Trials of a minibinder against a YcgL domain protein

The target is the YcgL domain-containing protein MSP8886_02758, from Gammaproteobacteria.

Target sequence: MKQHLIVEVFRSSKKDGMYLYVEKRVGLKEIPEDLMTRFGSGISAMTMLLTKESKLARANAESVIKDIKEKGFYLQLPPAKEDYLLDLYKTPTEAVY

Starting binder sequence: SPERVYQGRLMVMNLEEVVELIKELQESGEDKEFLADLYDLGLEVAQNIKDKVRELMKEGEIAAGRRLMKRVKALEAEVKRRRQ

Modelled complex:
């Protein structure tokens, strides 16, 4: 039973590709104030059932659950495709994740 | 696009897990508050899948979109029936 969470994912209004995962019942109440200022007003992107077997595109489900239980949230940062070294070398396709 | 079809399939799988957990909690009689939340979750996820599927069909993924829409409507009906 403890391996299931109802999670809401919020999208940052200020930084593309930045997301906050929280337990839906709690929402954004436990997010530190300085993080909320940098994150902006969150835009609800989706709600889902999260288990350790869930296949997330850019995150490990067990790590997300652990962070939510320990801190009240999981912060997903944008992908590192903005590294300017990618401008100096031919990059693989977008499947580099 | 094949990537978007795959994402749609993952969303349907998540809804299937929601329905299975609803069944389990109804049988056990435990976690009535969480069960109530699961009904709401199931309906919300179903709506999000429908929106995604409509986008897929506009992109030309007609056959995949029709299959996904049929499945999500069946799962949504199951949630509504189990809620009352």
């Amino acid at each position: 039973m403890k391996q299931h969470l109802i999670v809401e994912v919020f999208r940052s209004s200020k930084k593309d590709g930045m997301y906050l995962y929280v337990e839906k019942r709690v929402g954004l109440k436990e997010i530190p104030e300085d993080l909320m200022t940098r994150f902006g007003s969150g835009i609800s992107a989706m709600t889902m059932l999260l288990t350790k077997e869930s296949k997330l595109a850019r995150a490990n489900a067990e790590s997300v659950i652990k962070d939510i239980k320990e801190k009240g949230f999981y912060l997903q940062l944008p992908p590192a495709k903005e590294d300017y070294l990618l401008d100096l070398y031919k990059t693989p396709t977008e499947a580099v994740y | 696009s094949p990537e978007r079809v795959y994402q749609g399939r993952l969303m349907v799988m998540n809804l299937e897990e929601v329905v299975e957990l609803i069944k389990e909690l109804q049988e056990s009689g435990e976690d009535k508050e969480f069960l109530a939340d699961l009904y709401d979750l199931g309906l919300e996820v179903a709506q999000n899948i429908k929106d995604k599927v409509r986008e897929l069909m506009k992109e030309g993924e007609i056959a995949a979109g029709r299959r996904l829409m049929k499945r999500v409507k069946a799962l949504e009906a199951e949630v509504k029936r189990r809620r009352q």

Every structure and every change in binding described here comes from a computed model of the complex, and none has been measured.

1. The first trial is E17M/D31N/E44K/N48T. In the starting binder, Glu44 on helix 2 forms a salt bridge with the target's Lys24, and both rests against and hydrogen-bonds to its Thr47. Glu17 on helix 1 grazes target Leu49 and Thr51, while Asp31, in a loop, and Asn48, on helix 2, have no regular partner. Computed binding goes down sharply, and the starting design remains the parent. The variant finds no reliable placement on the target. Charge reversal is a plausible cause, since a lysine at 44 would face the positive Lys24, but the other replacements may contribute.

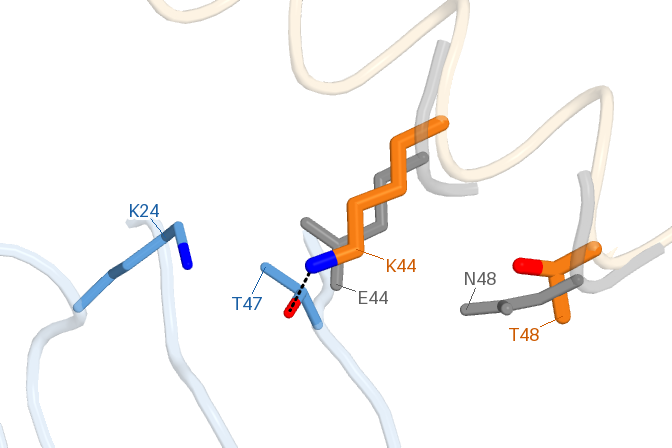
E44K and N48T beside target Lys24 and Thr47, with old side chains in gray, new ones in orange and target residues in blue. Throughout, dashed lines are the polar contacts of just the one model drawn; the text goes by what most predictions agree on, which may be fewer bonds.

2. Next comes N48Q/K70A. Neither Asn48 nor Lys70, which lies on the binder's helix 3, holds a lasting contact with the target. The calculation favors the pair, and this variant becomes the parent. Gln48 now lies against target Met46 and hydrogen-bonds to the backbone of Thr47, both in a strand. Glutamine carries the same amide as asparagine one methylene farther out, which probably supplies the reach. Ala70 still touches nothing consistently, so position 48 is the likelier source of the gain, though the two are not tested apart.

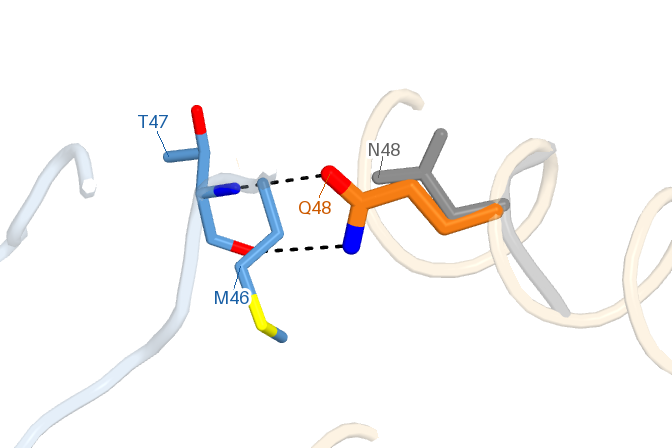
N48Q near target Met46 and Thr47, with the earlier binder superposed on the variant's pose.

3. E3A/D37E replaces Glu3 on helix 1, which has no regular target contact, and Asp37 on helix 2, which forms a salt bridge with target Arg25. Predicted binding is essentially unchanged, so the parent stays. Ala3 makes no contact either, and Glu37 gives up the bridge and just brushes target Ile6. That ion pair seems to be worth little, as is often true where water competes for both charges.

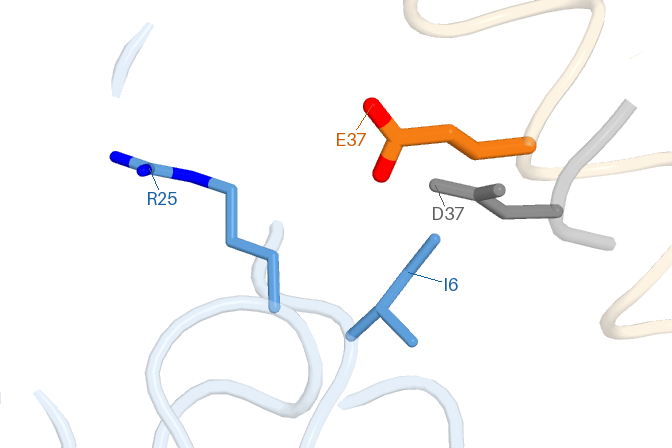
D37E with target Ile6 and Arg25.

4. In L10I/D37E, the same replacement of the Arg25 partner is joined by one on helix 1, where the binder's Leu10 leans on target Tyr89. The variant scores below the parent in predicted binding and is dropped. This time Glu37 keeps the bridge to Arg25, whereas Ile10 leaves Tyr89 and only skims target Lys55. Because D37E was tolerated in trial 3, suspicion falls on position 10. Isoleucine branches close to the backbone and may not reach as leucine does.

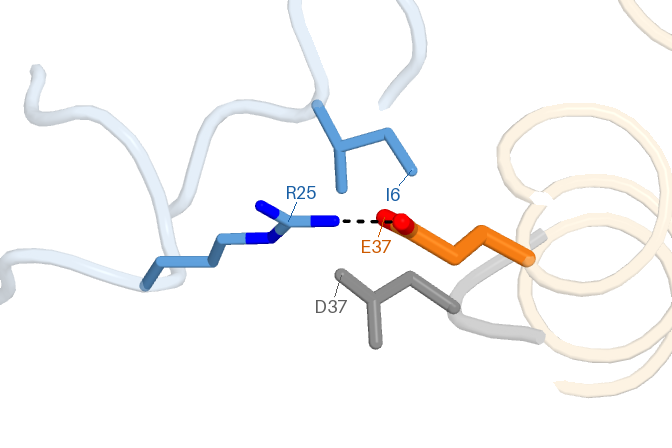
D37E, here from the L10I/D37E variant, with target Ile6 and Arg25.

5. L10F/D37P/L41I/V45H again changes the binder residues facing Tyr89 and Arg25, along with two more on helix 2. Leu41 nestles among target Ile6, Thr47, Met48 and Leu49, and Val45 sits at the edge of Thr47 and Met48. The calculation strongly disfavors the combination, and the parent is kept. No dependable complex emerges. Proline in a helix removes a backbone hydrogen bond and could distort helix 2, while isoleucine changes the shape of its main hydrophobic contact. Either might be enough, but this trial cannot separate the causes.

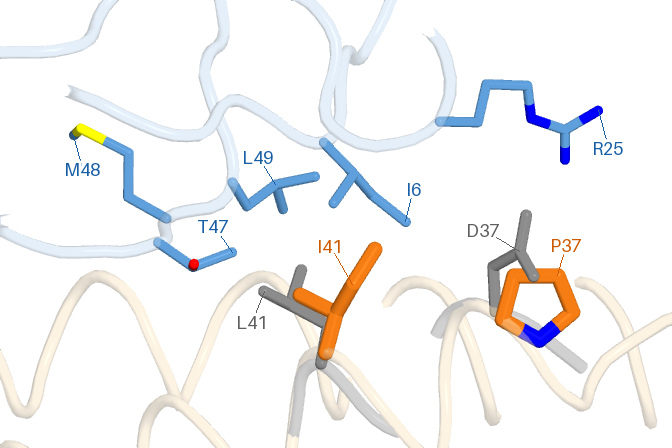
L41I and D37P near target Ile6, Arg25, Thr47, Met48 and Leu49, with the variant superposed on the parent's pose.

6. V18I adds a carbon to the binder's Val18, a helix 1 residue that rests on target Leu49. Computed binding holds about level, and valine stays. Ile18 meets the same leucine and finds no further partner. There appears to be room for the extra methyl group, but little for it to gain.

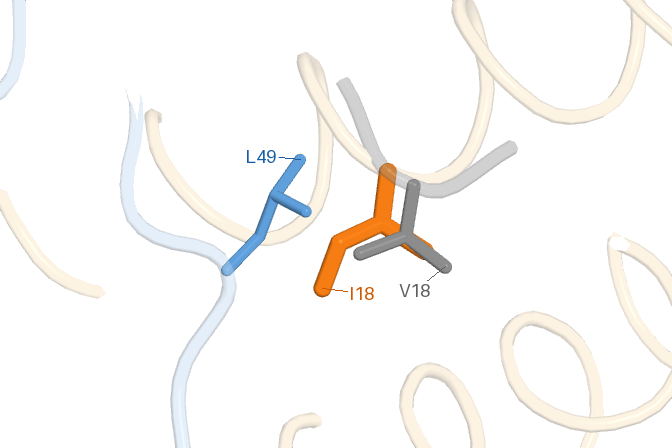
V18I next to target Leu49.

7. E17Y/E44T replaces two binder glutamates: Glu17, lightly touching target Leu49 and Thr51, and Glu44, bonded to target Lys24 and Thr47. Predicted binding falls far below that of the parent, which carries on. Tyr17 does make new contacts, hydrogen-bonding to target His4 and lying across His4, Leu49 and Thr51, and the binder's Gln48 settles against Thr47. However, Thr44 loses the polar links to Lys24 and Thr47, and the binder's Leu21 comes away from Leu49. Threonine is probably too short for its task, and the tyrosine ring may crowd its neighbors. Added contacts at one position need not improve the whole interface.

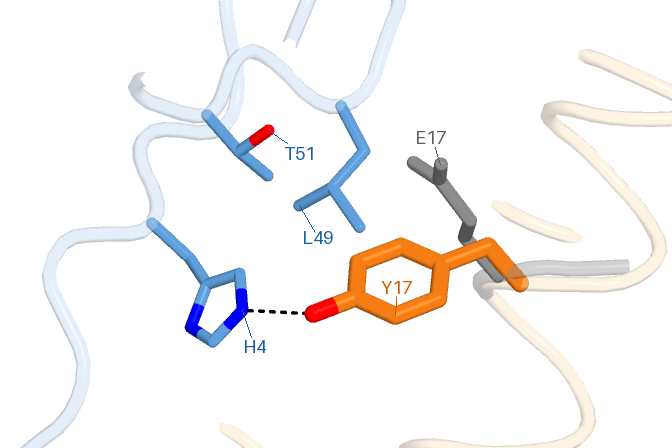
E17Y with target His4, Leu49 and Thr51.

8. E17D shortens the binder's Glu17, at the fringe of target Leu49 and Thr51, without changing its charge. The calculation sees no real difference, and the parent is retained. Asp17 keeps only a faint contact with Leu49. In this pose the acid seems too loosely engaged for its length to matter.

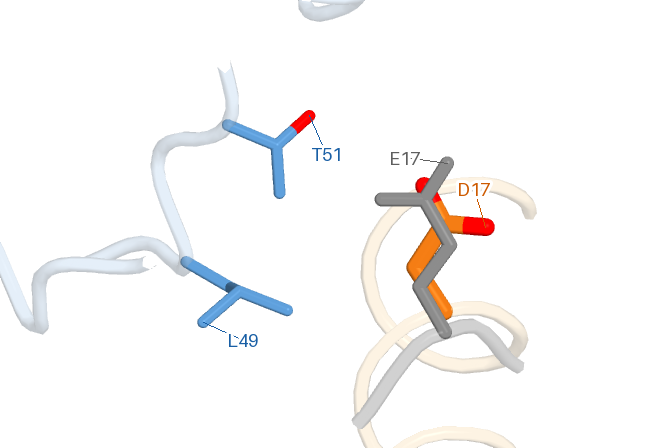
E17D with target Leu49 and Thr51.

9. Both replacements in F34W/Q48M lie on helix 2. Phe34 sits against target His4 and Ile6, and Gln48 lies on target Met46 while bonding to the Thr47 backbone. Computed binding goes down by a wide margin, so neither is adopted. Trp34 touches the same residues as the phenylalanine did. The binder's new methionine contacts Met46 and Thr47 but has no amide to make the backbone hydrogen bond. Losing that bond is a reasonable explanation, although the bulkier ring at 34 could also be responsible.

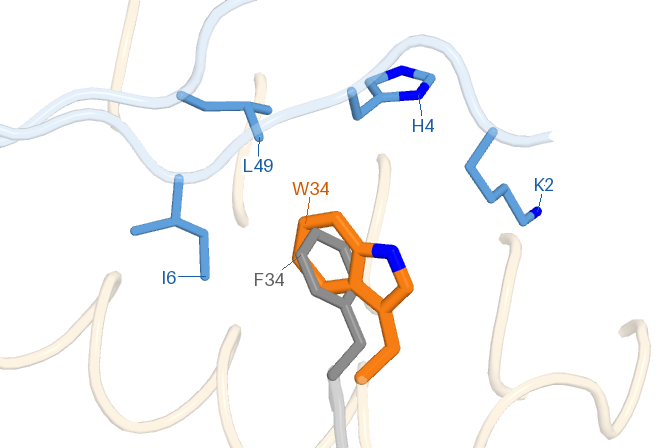
F34W with target Lys2, His4, Ile6 and Leu49.

10. D37E/L41F/E44Q/K52R runs along the binder's helix 2. On the target, Asp37 pairs with Arg25, Leu41 fits against Ile6 and the Thr47 to Leu49 stretch, Glu44 bonds to Lys24 and Thr47, and Lys52 rests on Leu85. The set is heavily disfavored by the calculation and is discarded. The model cannot settle on a position for the binder. A rigid phenyl ring may be too large for the space Leu41 occupies, but with simultaneous replacements that remains an inference.

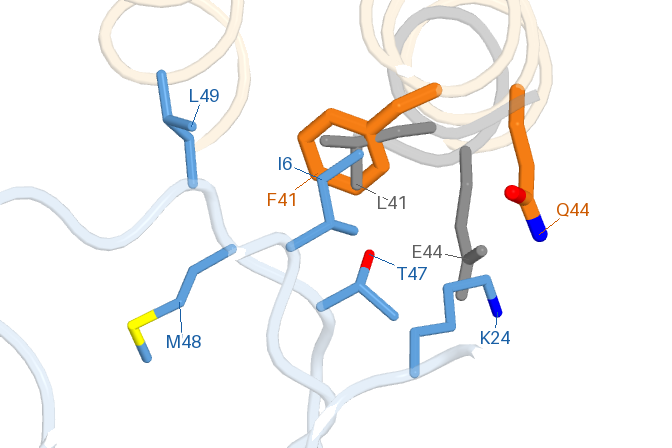
L41F and E44Q with target Ile6, Lys24, Thr47, Met48 and Leu49.

11. F34Q puts a flexible polar side chain in place of the binder's Phe34, the ring lying against target His4 and Ile6. Computed binding goes up, and the variant takes over as parent. Gln34 itself only grazes His4, but the binder shifts on the target. On helix 1, Asn14 gains a contact with target Met48, and Glu17 now hydrogen-bonds to target Ser54. As this is a single replacement, the gain belongs to it, yet the effect looks indirect. The ring may have been holding the binder away from a better overall fit.

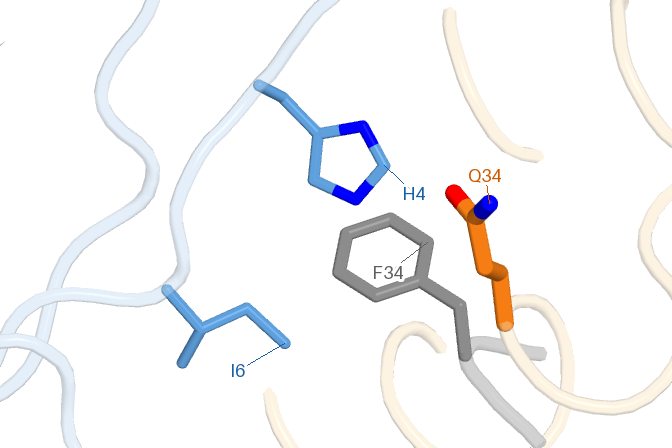
F34Q with target His4 and Ile6.

12. L10W/Q34S/D37I/L41W is made in the shifted pose, where the binder's Leu10 rests on target Ala57, Gln34 skims His4 and Asp37 skims Ile6. Leu41 still sits among target Ile6, Thr47, Met48 and Leu49. The variant scores far below the parent in predicted binding and goes no further. It has no trustworthy docked arrangement. Tryptophan is much larger than either leucine it replaces, so crowding is likely. Every variant that alters Leu41 has lost its pose, though always with other replacements present.

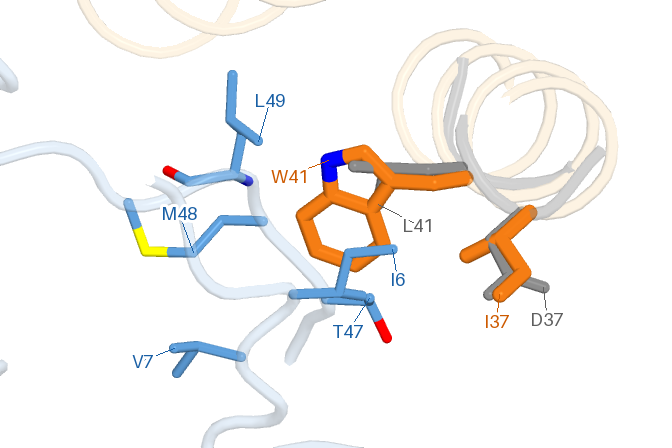
L41W and D37I near target Ile6, Val7, Thr47, Met48 and Leu49, with the variant superposed on the parent's pose.

13. E17R/L25K places two positive charges on helix 1. In the parent, Glu17 hydrogen-bonds to target Ser54 and Leu25 lies against target Met1. Computed binding drops steeply, leaving the parent in place. Arg17 loses the Ser54 bond and makes only passing contact with target Leu49 and Glu53. Lys25 leaves Met1 for a slight touch on His4, and the binder's Asn14 separates from target Met48. Arginine cannot accept a hydrogen bond as a carboxylate does, and lysine is a poor partner for methionine, so both may contribute.

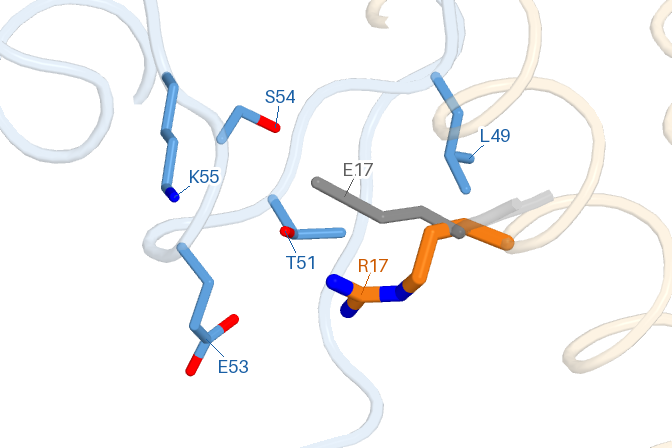
E17R with target Leu49, Thr51, Glu53, Ser54 and Lys55.

14. L21V/Q34R/D37E/E44Q involves both contacting helices. Leu21 lies against target His4 and Leu49, Gln34 and Asp37 lightly touch His4 and Ile6 respectively, and Glu44 has its salt bridge to Lys24 and hydrogen bond to Thr47. The calculation favors this variant, which becomes the new parent. Arg34 hydrogen-bonds to His4 and lies along Ile6, Val21 keeps His4 but releases Leu49, and Glu37 stays marginal. Gln44 hydrogen-bonds to both Lys24 and Thr47, suggesting that reach and polarity matter more there than a negative charge. The binder's Glu24 also gains a hydrogen bond to the backbone of target Lys2, and its Leu38 meets His4. A closer fit around the histidine may explain the gain, but no single replacement can be credited.

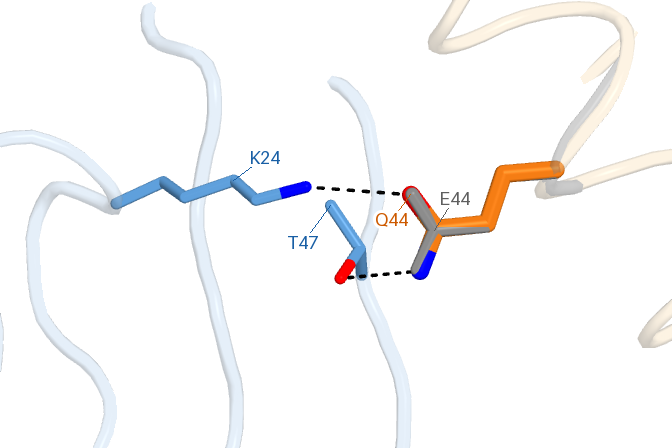
E44Q near target Lys24 and Thr47, with the earlier binder superposed on the variant's pose.

15. V18A trims the binder's Val18, which rests on target Leu49, to a methyl group. Predicted binding goes down a great deal, and valine is kept. Ala18 still touches Leu49, so the pattern of contacts does not explain the size of the loss. Presumably alanine covers too little of the leucine, which may matter more now that position 21 no longer reaches it. The tolerance of isoleucine in trial 6 fits a need for some minimum bulk.

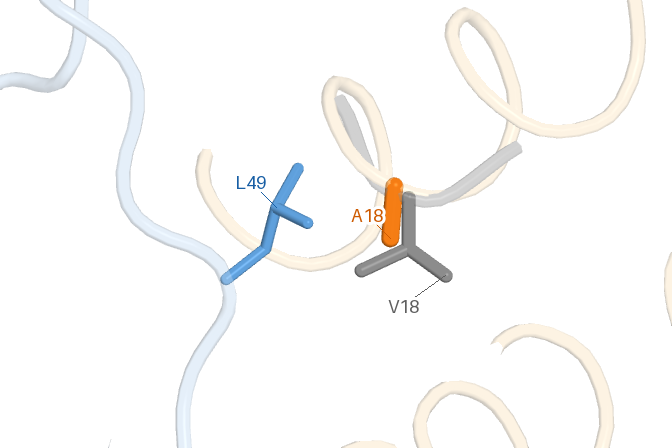
V18A next to target Leu49.

16. V72A makes the same truncation on helix 3, where the binder's Val72 has no regular contact with the target. The variant scores about even with the parent in computed binding and is not taken up. Ala72 is likewise out of contact, which probably explains why a replacement so costly at position 18 passes unnoticed here.

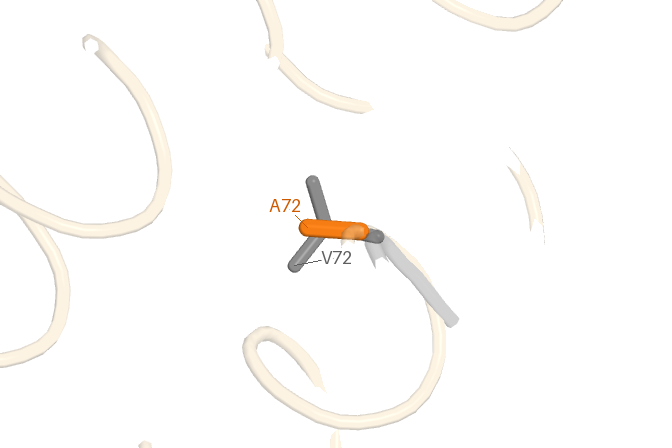
V72A, with no target residue near enough to be drawn.

The best design is the one from trial 14, which differs from the start by L21V/F34R/D37E/E44Q/N48Q/K70A. Its predicted binding is far better than that of the starting binder, and its interface is modelled with confidence.

Final binder sequence: SPERVYQGRLMVMNLEEVVEVIKELQESGEDKERLAELYDLGLQVAQQIKDKVRELMKEGEIAAGRRLMARVKALEAEVKRRRQ

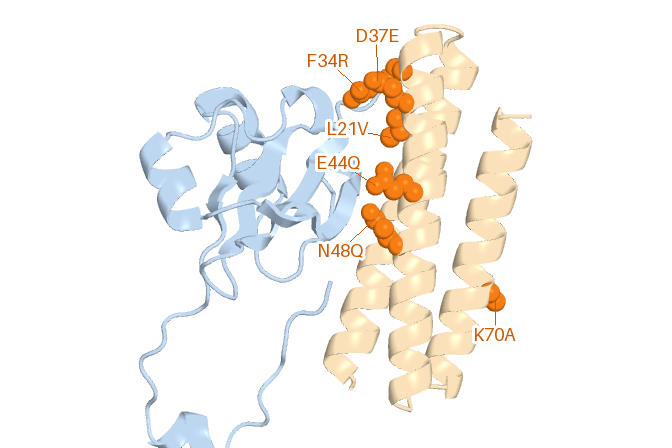
The whole final complex, with the target in pale blue, the binder in pale orange and side chains that differ from the start as orange spheres.

The predictions favor a binder that covers the target's Ile6 and its Met46 to Leu49 strand with medium-sized aliphatic side chains, flanked by hydrogen bonds. Binder Leu41 is central and best left as leucine, while position 18 needs the bulk of valine or isoleucine against Leu49. Asn14 bonds to the Leu49 backbone throughout from the starting design to the final one. Position 44 suits glutamine or glutamate, long enough to reach target Lys24 and Thr47, and position 48 suits a glutamine that reaches the Thr47 backbone.

Around target His4, the calculation prefers a flexible polar residue at binder position 34, glutamine or arginine, to an aromatic ring, with Val21 and Leu38 alongside. At the edges, the best design uses Glu17 to bond to target Thr51 and Ser54, Glu24 to reach the Lys2 backbone, and leucines at 10 and 25 against Ala57 and Met1. The salt bridge to target Arg25 appears dispensable, and the helix 3 positions tried make no steady contribution to the contacts. Alanine at 18 is the clearest thing to avoid. On the weaker evidence of combined replacements, the predictions also argue against aromatics at 10 and 41, proline in helix 2, lysine or threonine at 44, methionine at 48, and positive charges at 17 and 25.